User: The target is YcfA-like protein: MLGLGNGLCSVRRHVGRIRRTWERVINGEADANLDFDDVITLLMALGFRQRVRGSHHALMRPKLDRPLTLQRAGNKAKPYQVRQVRAVILAYNLDLEV
The starting antibody Fv, with heavy (HC) and light (LC) chains each numbered sequentially, is: VH: QVQLQESGPGLVAPSQSLSITCTVSGFSLANRYVNWVRQPPGKGLEWLGMILDDGSTGYNSALKSRLSISKDNSKSQVFLKMNSLHTDDTARYYCARDNHISLDYWGQGTTLTVSS VL: DIVLTQSPASLSASVGETVTITCRASGNINDRLAWYQQKQGKSPQLLVYYTSYLQDGVPSRFSGSGSGTQYSLKINSLQPDDFGSYYCQHGDNSTATFGGGTKLEIK

The two are predicted to dock like this:
Amino acid sequence: MLGLGNGLCSVRRHVGRIRRTWERVINGEADANLDFDDVITLLMALGFRQRVRGSHHALMRPKLDRPLTLQRAGNKAKPYQVRQVRAVILAYNLDLEV
Amino acid sequence: QVQLQESGPGLVAPSQSLSITCTVSGFSLANRYVNWVRQPPGKGLEWLGMILDDGSTGYNSALKSRLSISKDNSKSQVFLKMNSLHTDDTARYYCARDNHISLDYWGQGTTLTVSS
Amino acid sequence: DIVLTQSPASLSASVGETVTITCRASGNINDRLAWYQQKQGKSPQLLVYYTSYLQDGVPSRFSGSGSGTQYSLKINSLQPDDFGSYYCQHGDNSTATFGGGTKLEIK
């Protein structure tokens, strides 16, 4: 039961959205139907920092061998980008930091 | 540090009900799933059910009519209830954290004996 | 519901040997398969997640592989500490299932 105020309700919705994005990336069933911004938000919640130049997002994290580079092309992430994100999560055994 | 610990009654008579509590620490039940798994003596692992971060549940279809899983996020506790016990329900009962990839942390388990 | 069929049910081997345990799924599970080790009297411990990724602290002589419905766990150069039971597992956000287990015994 969500008995929280407007501000607290917004924060819970944001956290739940990150968790749902995590699940959808791991499941692999919706790779063509994830919002690009949701994928970026997930990566930030996994401890990445980003540098943005134009449509290019360079995502960096401690102990990662190289940056993960994602190019925005519309509102949706491309399936190959989702696959890259899933591979990085699995290879580095990443977990949500909160 | 992630920990799970089960506690239960130890010995219960047939036809009675079981209630086991899983107390967790090092993570929030609002952010992770918990699974229940049992193991009869000398036998393999049997998945019983799970409770998701949002409180929704899933159950082993063969046991569904007898099982109920619930939780209290504020107490960091997950509850397993099982009705109409038989001697075949004698087992070690585990709770385990589910990160949506695997069961990455397990409790030590608690033994339930169902005997007259 | 997905059923996992694990083989062999038991296996005897000597220290230093290489063994392979298999897990067959009744339908495509898209690499979402984990392997657990259980030593006698202990809780299961995660070894391999998502088919082939080793959990932290697991020696590299363990390896997982497979795709679709056919999966394997290979243990190279068996050590005394490797004897025990092994289980494969698949799950989603509504159900999960374990294979029947493989008991690995010292010859």

Reply: All structures and binding effects here are computed predictions, not laboratory measurements.

User: Is HC Asn31Tyr + LC Tyr49Met + LC Tyr50Leu a predicted upgrade or downgrade?

Reply: A large predicted downgrade. Originally, Asn31's backbone hydrogen-bonds to target Arg19. Framework Tyr49 and CDR-L2 Tyr50 lie against target Leu90, bonding to the target backbone at Leu90 and Ile26 respectively. The variant cannot be placed reliably. Losing both hydroxyls may matter, but no change is isolated.

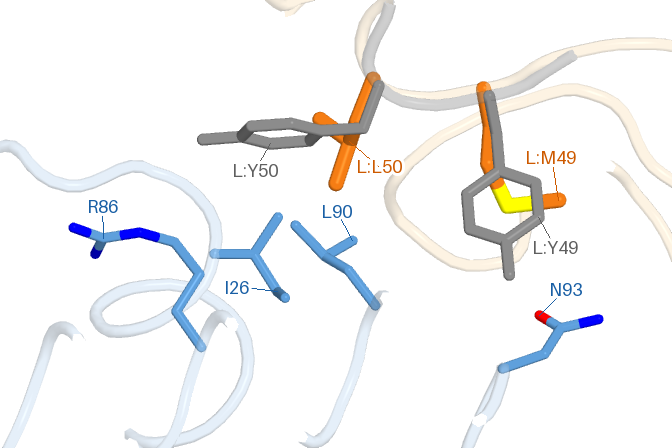
LC Tyr50Leu and Tyr49Met overlaid on the earlier complex near target Ile26, Leu90 and Asn93, with old side chains gray, new ones orange and target residues blue. Each close-up shows one of several predicted models, with close polar atoms joined by dashes; the discussion ignores those that don't recur across predictions.

User: I need predicted binding at least as good as the template, the best design so far. Does HC Arg32Lys clear that bar?

Reply: No, it is predicted to fall far short. This CDR-H1 arginine forms a salt bridge with target Asp95. Lysine keeps the charge, yet no dependable complex emerges, which the contacts don't explain.

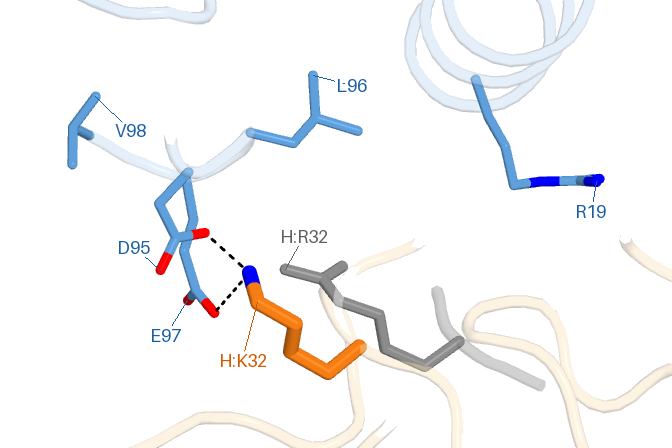
HC Arg32Lys near target Arg19 and Asp95.

User: Does LC Tyr50Trp enhance predicted affinity?

Reply: No, predicted affinity is greatly diminished. Tryptophan leaves the binding position uncertain. Its bulkier, hydroxyl-free ring probably cannot reproduce tyrosine's fit against target Leu90 and bond to Ile26.

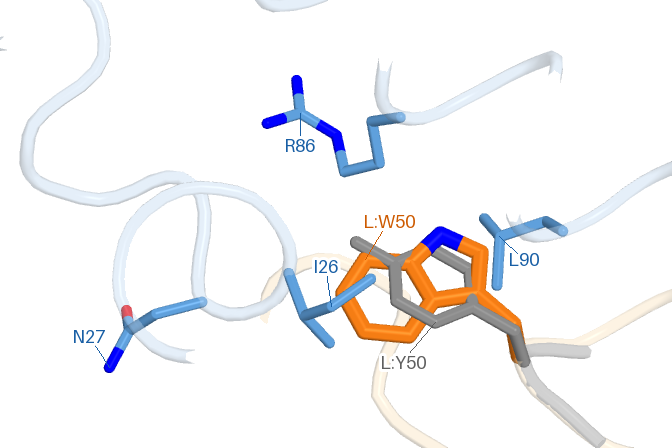
LC Tyr50Trp near target Ile26 and Leu90.

User: With HC Asn99Ala + LC Tyr50Phe + LC Asp56Glu, is the binder predicted to be less sticky?

Reply: Yes, much less sticky in the model, with no settled arrangement. CDR-H3 Asn99 bonds through its backbone to target Trp22, while Asp56 only grazes target Asn93. Phenylalanine lacks Tyr50's hydroxyl, a plausible but unisolated cause.

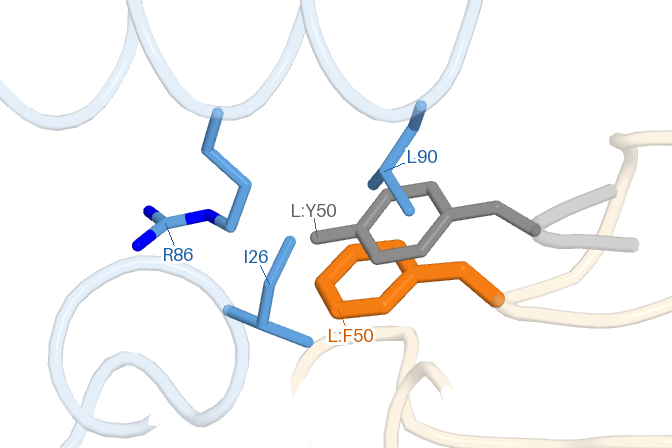
LC Tyr50Phe near target Ile26 and Leu90.

User: What is the predicted binding consequence of HC Leu52Lys?

Reply: Improvement, as predicted, so this becomes the template. Neither residue at this CDR-H2 position touches the target consistently, leaving the gain unexplained.

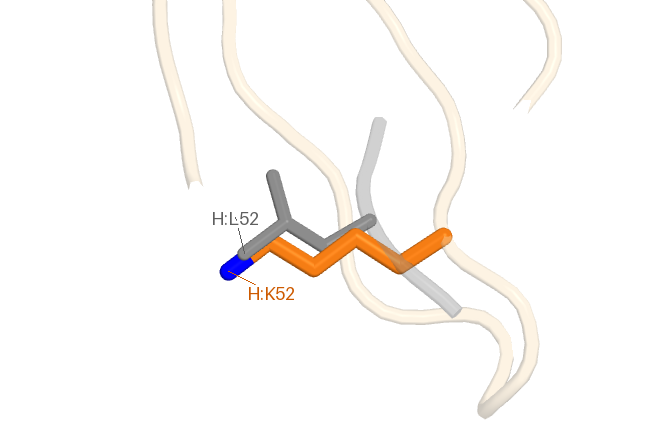
HC Leu52Lys, with no target residue close enough to draw.

User: Is HC Ile101Leu a predicted upgrade or downgrade?

Reply: A steep predicted downgrade. In CDR-H3, Ile101 nestles against the target's hydrophobic Trp22, Ile26 and Leu90. Leucine is similarly greasy but branches differently and yields no reliable complex, suggesting that shape matters.

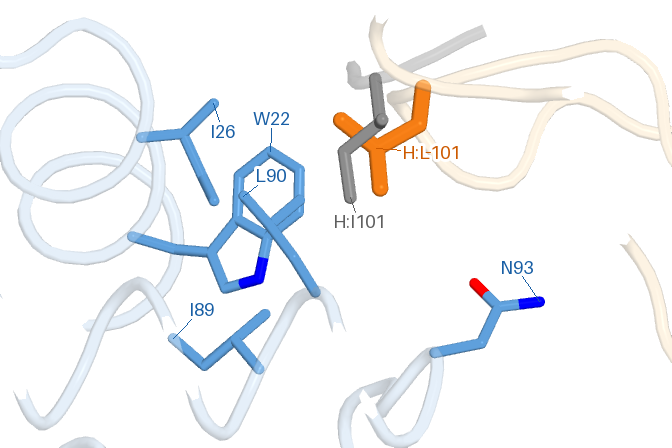
HC Ile101Leu near target Trp22, Ile26 and Leu90.

User: Does LC Arg32Thr at least match the template's predicted binding?

Reply: No, it is predicted to fall well below. This CDR-L1 arginine rests on and hydrogen-bonds to target Asn27, and pairs with Glu29. Threonine makes no lasting contact, probably lacking both reach and charge.

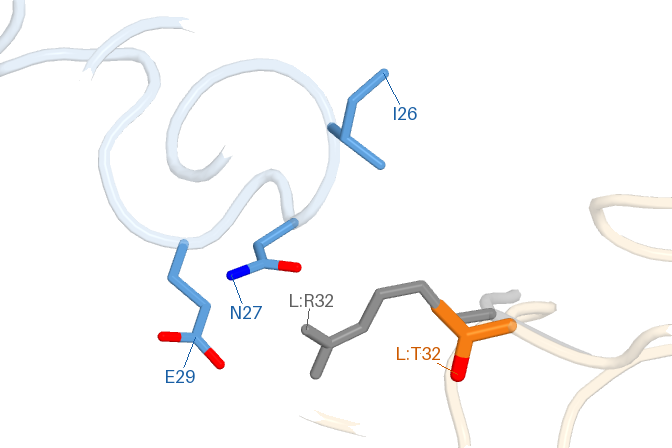
LC Arg32Thr near target Asn27 and Glu29.

User: Does HC Asn31Ser enhance computed affinity?

Reply: No, computed affinity is comparable, so the template stands. Serine keeps the backbone bond to target Arg19 and trades contacts with Glu97 for a bond to Val98's backbone. Either small polar residue seems suitable.

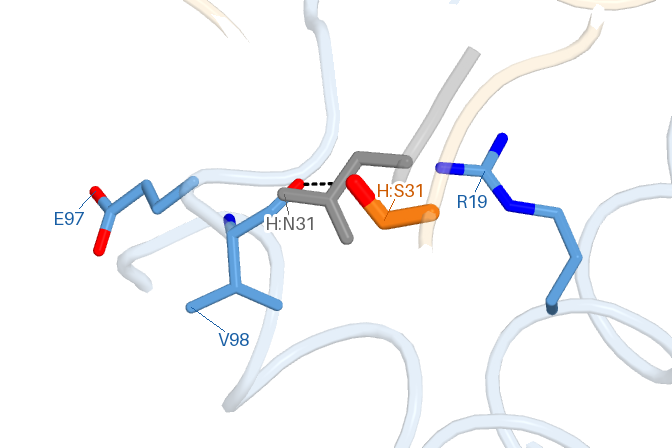
HC Asn31Ser near target Arg19, Glu97 and Val98.

User: On the current template, is HC Arg32Lys predicted to make the binder less sticky?

Reply: No, it is predicted to be stickier, and is carried forward. Lysine keeps the salt bridge to target Asp95, drops contact with Glu97, and no longer crowds positively charged Arg19. It bonds to the target backbone at Leu96, as HC Asn31 now does at Glu97. These bonds may help, though why HC Lys52 should reverse the earlier result is unclear.

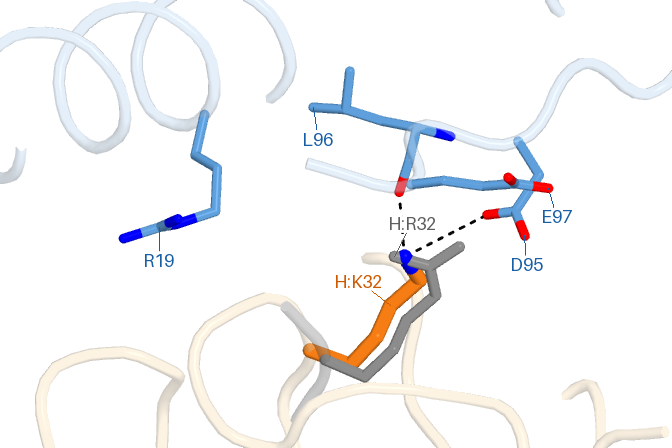
HC Arg32Lys near target Asp95, Leu96 and Glu97.

User: Briefly, what is the predicted effect of HC Ile101Gln?

Reply: A sharp predicted decline, with no trustworthy placement. A polar amide presumably suits target Trp22, Ile26 and Leu90 poorly. Together with the leucine result, this suggests a need for both hydrophobicity and isoleucine's shape.

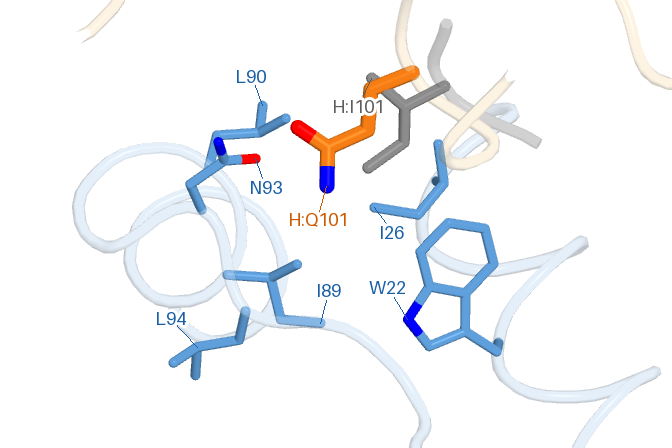
HC Ile101Gln near target Trp22, Ile26 and Leu90.

User: Is HC Asn99Ile + LC Tyr49Ser + LC Tyr50Ile a predicted upgrade or downgrade?

Reply: A major predicted downgrade, with the complex unresolved. Gone are the rings covering target Leu90 and Tyr49's hydrogen bond to target Asn93. Blame cannot be divided, but every variant replacing Tyr50 has fared badly.

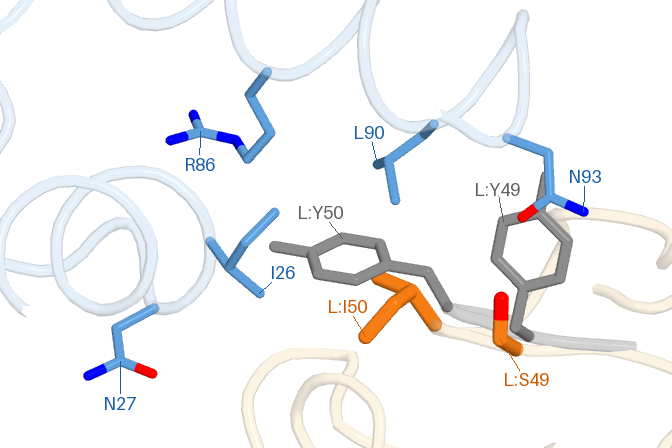
LC Tyr50Ile and Tyr49Ser overlaid on the earlier complex near target Ile26, Leu90 and Asn93.

User: Does HC Asp98Glu clear the bar of the template's predicted binding?

Reply: No, it is predicted to miss widely. Neither CDR-H3 residue holds a target contact, so the effect looks indirect. New packing appears against target Trp22, Glu23 and Ile26, but HC Asn31 and Lys32 lose their bonds to the target backbone.

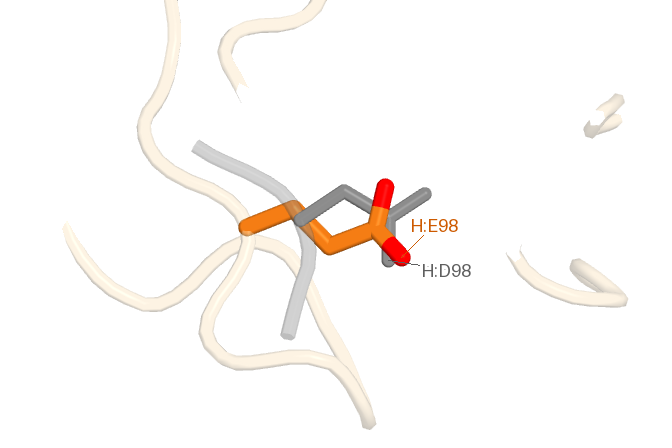
HC Asp98Glu, with no target residue close enough to draw.

User: Does HC Asp53Ser enhance predicted affinity?

Reply: No, predicted affinity is comparable, and the template stays. In CDR-H2, Asp53 pairs with target Arg19 and Arg20 but sits near negative Glu23. Serine merely brushes Arg19, while LC Asn93 gains a bond to target Asn27. That bond and the relieved repulsion may offset the lost bridges.

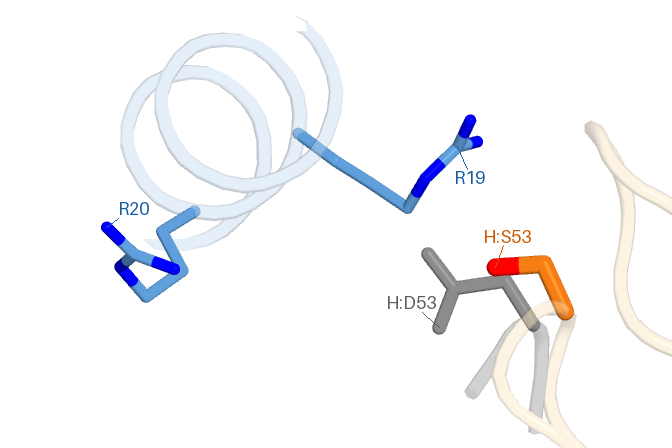
HC Asp53Ser near target Arg19 and Arg20.

User: Is HC Asp53Glu predicted to make the binder less sticky?

Reply: Yes, far less sticky by prediction. Glutamate pairs with target Arg19 but not Arg20, a loss serine tolerated. Its extra length may instead shift the interface: despite some new contacts, HC Arg97 loses its bridge to target Asp95, and HC Lys32 its bond to Leu96.

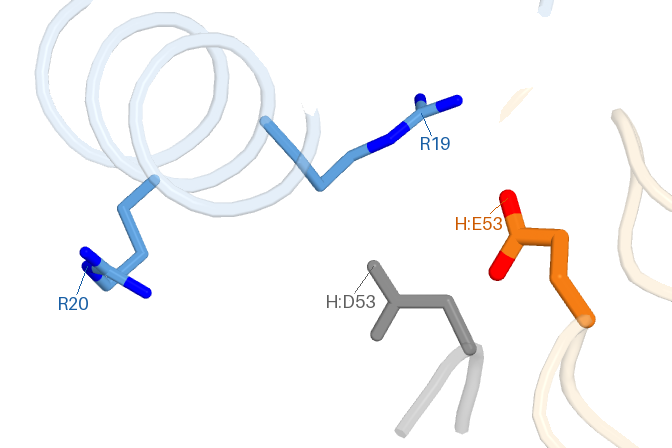
HC Asp53Glu near target Arg19 and Arg20.

User: What is the predicted effect of LC Asn30Tyr?

Reply: Negligible, as modelled, so it is not kept. This CDR-L1 position swaps a hydrogen bond to target Glu29 for packing against it, while LC Tyr50 gains contact with target Arg86, apparently an even trade.

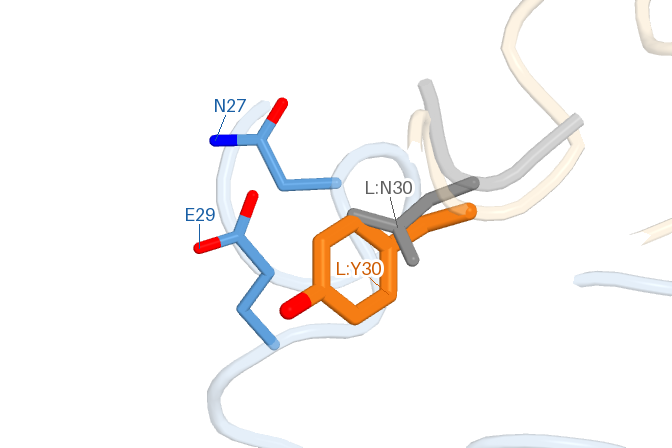
LC Asn30Tyr near target Asn27 and Glu29.

User: Is LC Asn93Leu a predicted upgrade or downgrade?

Reply: Neither; a predicted sideways move that is not adopted. The CDR-L3 asparagine skims target Asn27. Leucine leans on target Glu23, which also gains a salt bridge from HC Lys52, but extra contacts need not bring an advantage.

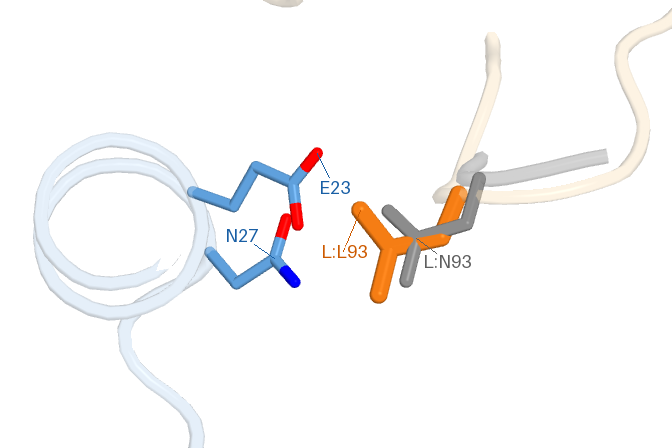
LC Asn93Leu near target Glu23 and Asn27.

User: Does HC Asp53Ser + HC Asp98Glu + LC Asn93Tyr at least match the template's predicted binding?

Reply: Yes, it is predicted to surpass it, and becomes the template. Tyr93 hydrogen-bonds to target Trp22 and lies across Glu23 and Ile26. Ser53 gives up its salt bridges, and Glu98 still has no stable contact. HC Tyr33 gains packing on target Arg19 and Glu23, while HC Asn99 loses its bond to Trp22. Alone, Ser53 is neutral and Glu98 very harmful, so tyrosine is a plausible contributor, but it is never tested separately.

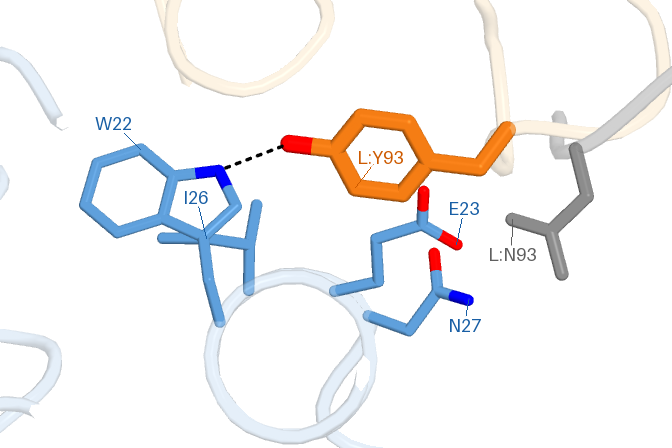
LC Asn93Tyr near target Trp22, Glu23 and Ile26.

User: Does HC Ala30Asn + HC Lys52Phe + LC Gln55Glu enhance predicted affinity?

Reply: No, predicted affinity drops heavily, and no clear binding mode remains. In the template, Ala30 hardly reaches target Val98, Lys52 pairs with Glu23, and Gln55 bonds to target Asn93. Phenylalanine cannot form that salt bridge and glutamate cannot donate a hydrogen bond, but their effects are not separated.

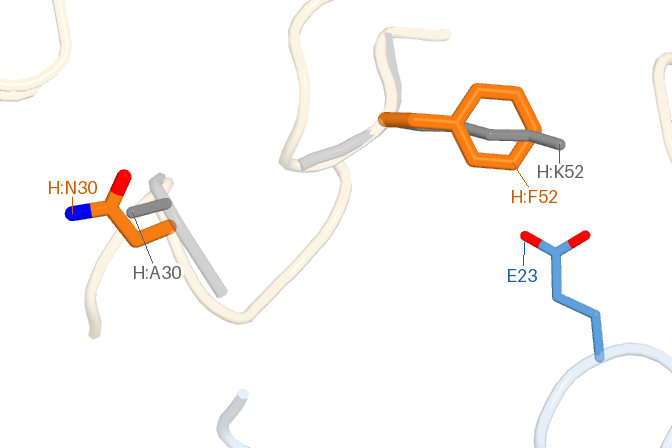
HC Lys52Phe and Ala30Asn overlaid on the earlier complex near target Glu23.

User: Which design is best overall, and what does this target want?

Reply: The best carries HC Arg32Lys + HC Leu52Lys + HC Asp53Ser + HC Asp98Glu + LC Asn93Tyr. It is predicted to bind far better than the start, with a confidently modelled interface.

Its sequence is: VH: QVQLQESGPGLVAPSQSLSITCTVSGFSLANKYVNWVRQPPGKGLEWLGMIKSDGSTGYNSALKSRLSISKDNSKSQVFLKMNSLHTDDTARYYCARENHISLDYWGQGTTLTVSS VL: DIVLTQSPASLSASVGETVTITCRASGNINDRLAWYQQKQGKSPQLLVYYTSYLQDGVPSRFSGSGSGTQYSLKINSLQPDDFGSYYCQHGDYSTATFGGGTKLEIK

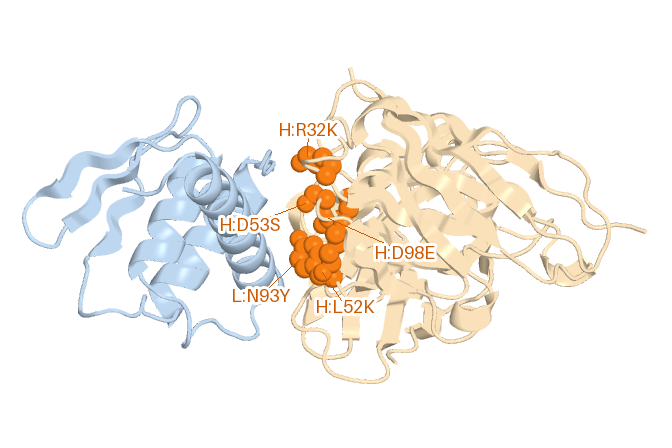
The whole final complex, with the target pale blue, the binder pale orange and side chains that differ from the start as orange spheres.

The predictions favor close-fitting hydrophobic cover for the target's helical Ile26 and Leu90: isoleucine at HC 101, alongside HC His100, and tyrosines at LC 49, 50 and 53. Tyrosine offers both packing and hydrogen bonding, as LC Tyr93 also does around target Trp22, Glu23 and Ile26.

Around that patch, they favor positive side chains facing the target's acids: HC Lys32 and Arg97 at Asp95, HC Lys52 at Glu23, and LC Arg32 at Glu29. Small polar residues suit HC 31 and 53, and LC 30 tolerates asparagine or tyrosine.

They disfavor replacing LC Tyr50, LC Arg32 or HC Ile101, lengthening HC Asp53 to glutamate, and introducing HC Glu98 alone. Even conservative changes can depend on the surrounding sequence, as HC Arg32Lys shows.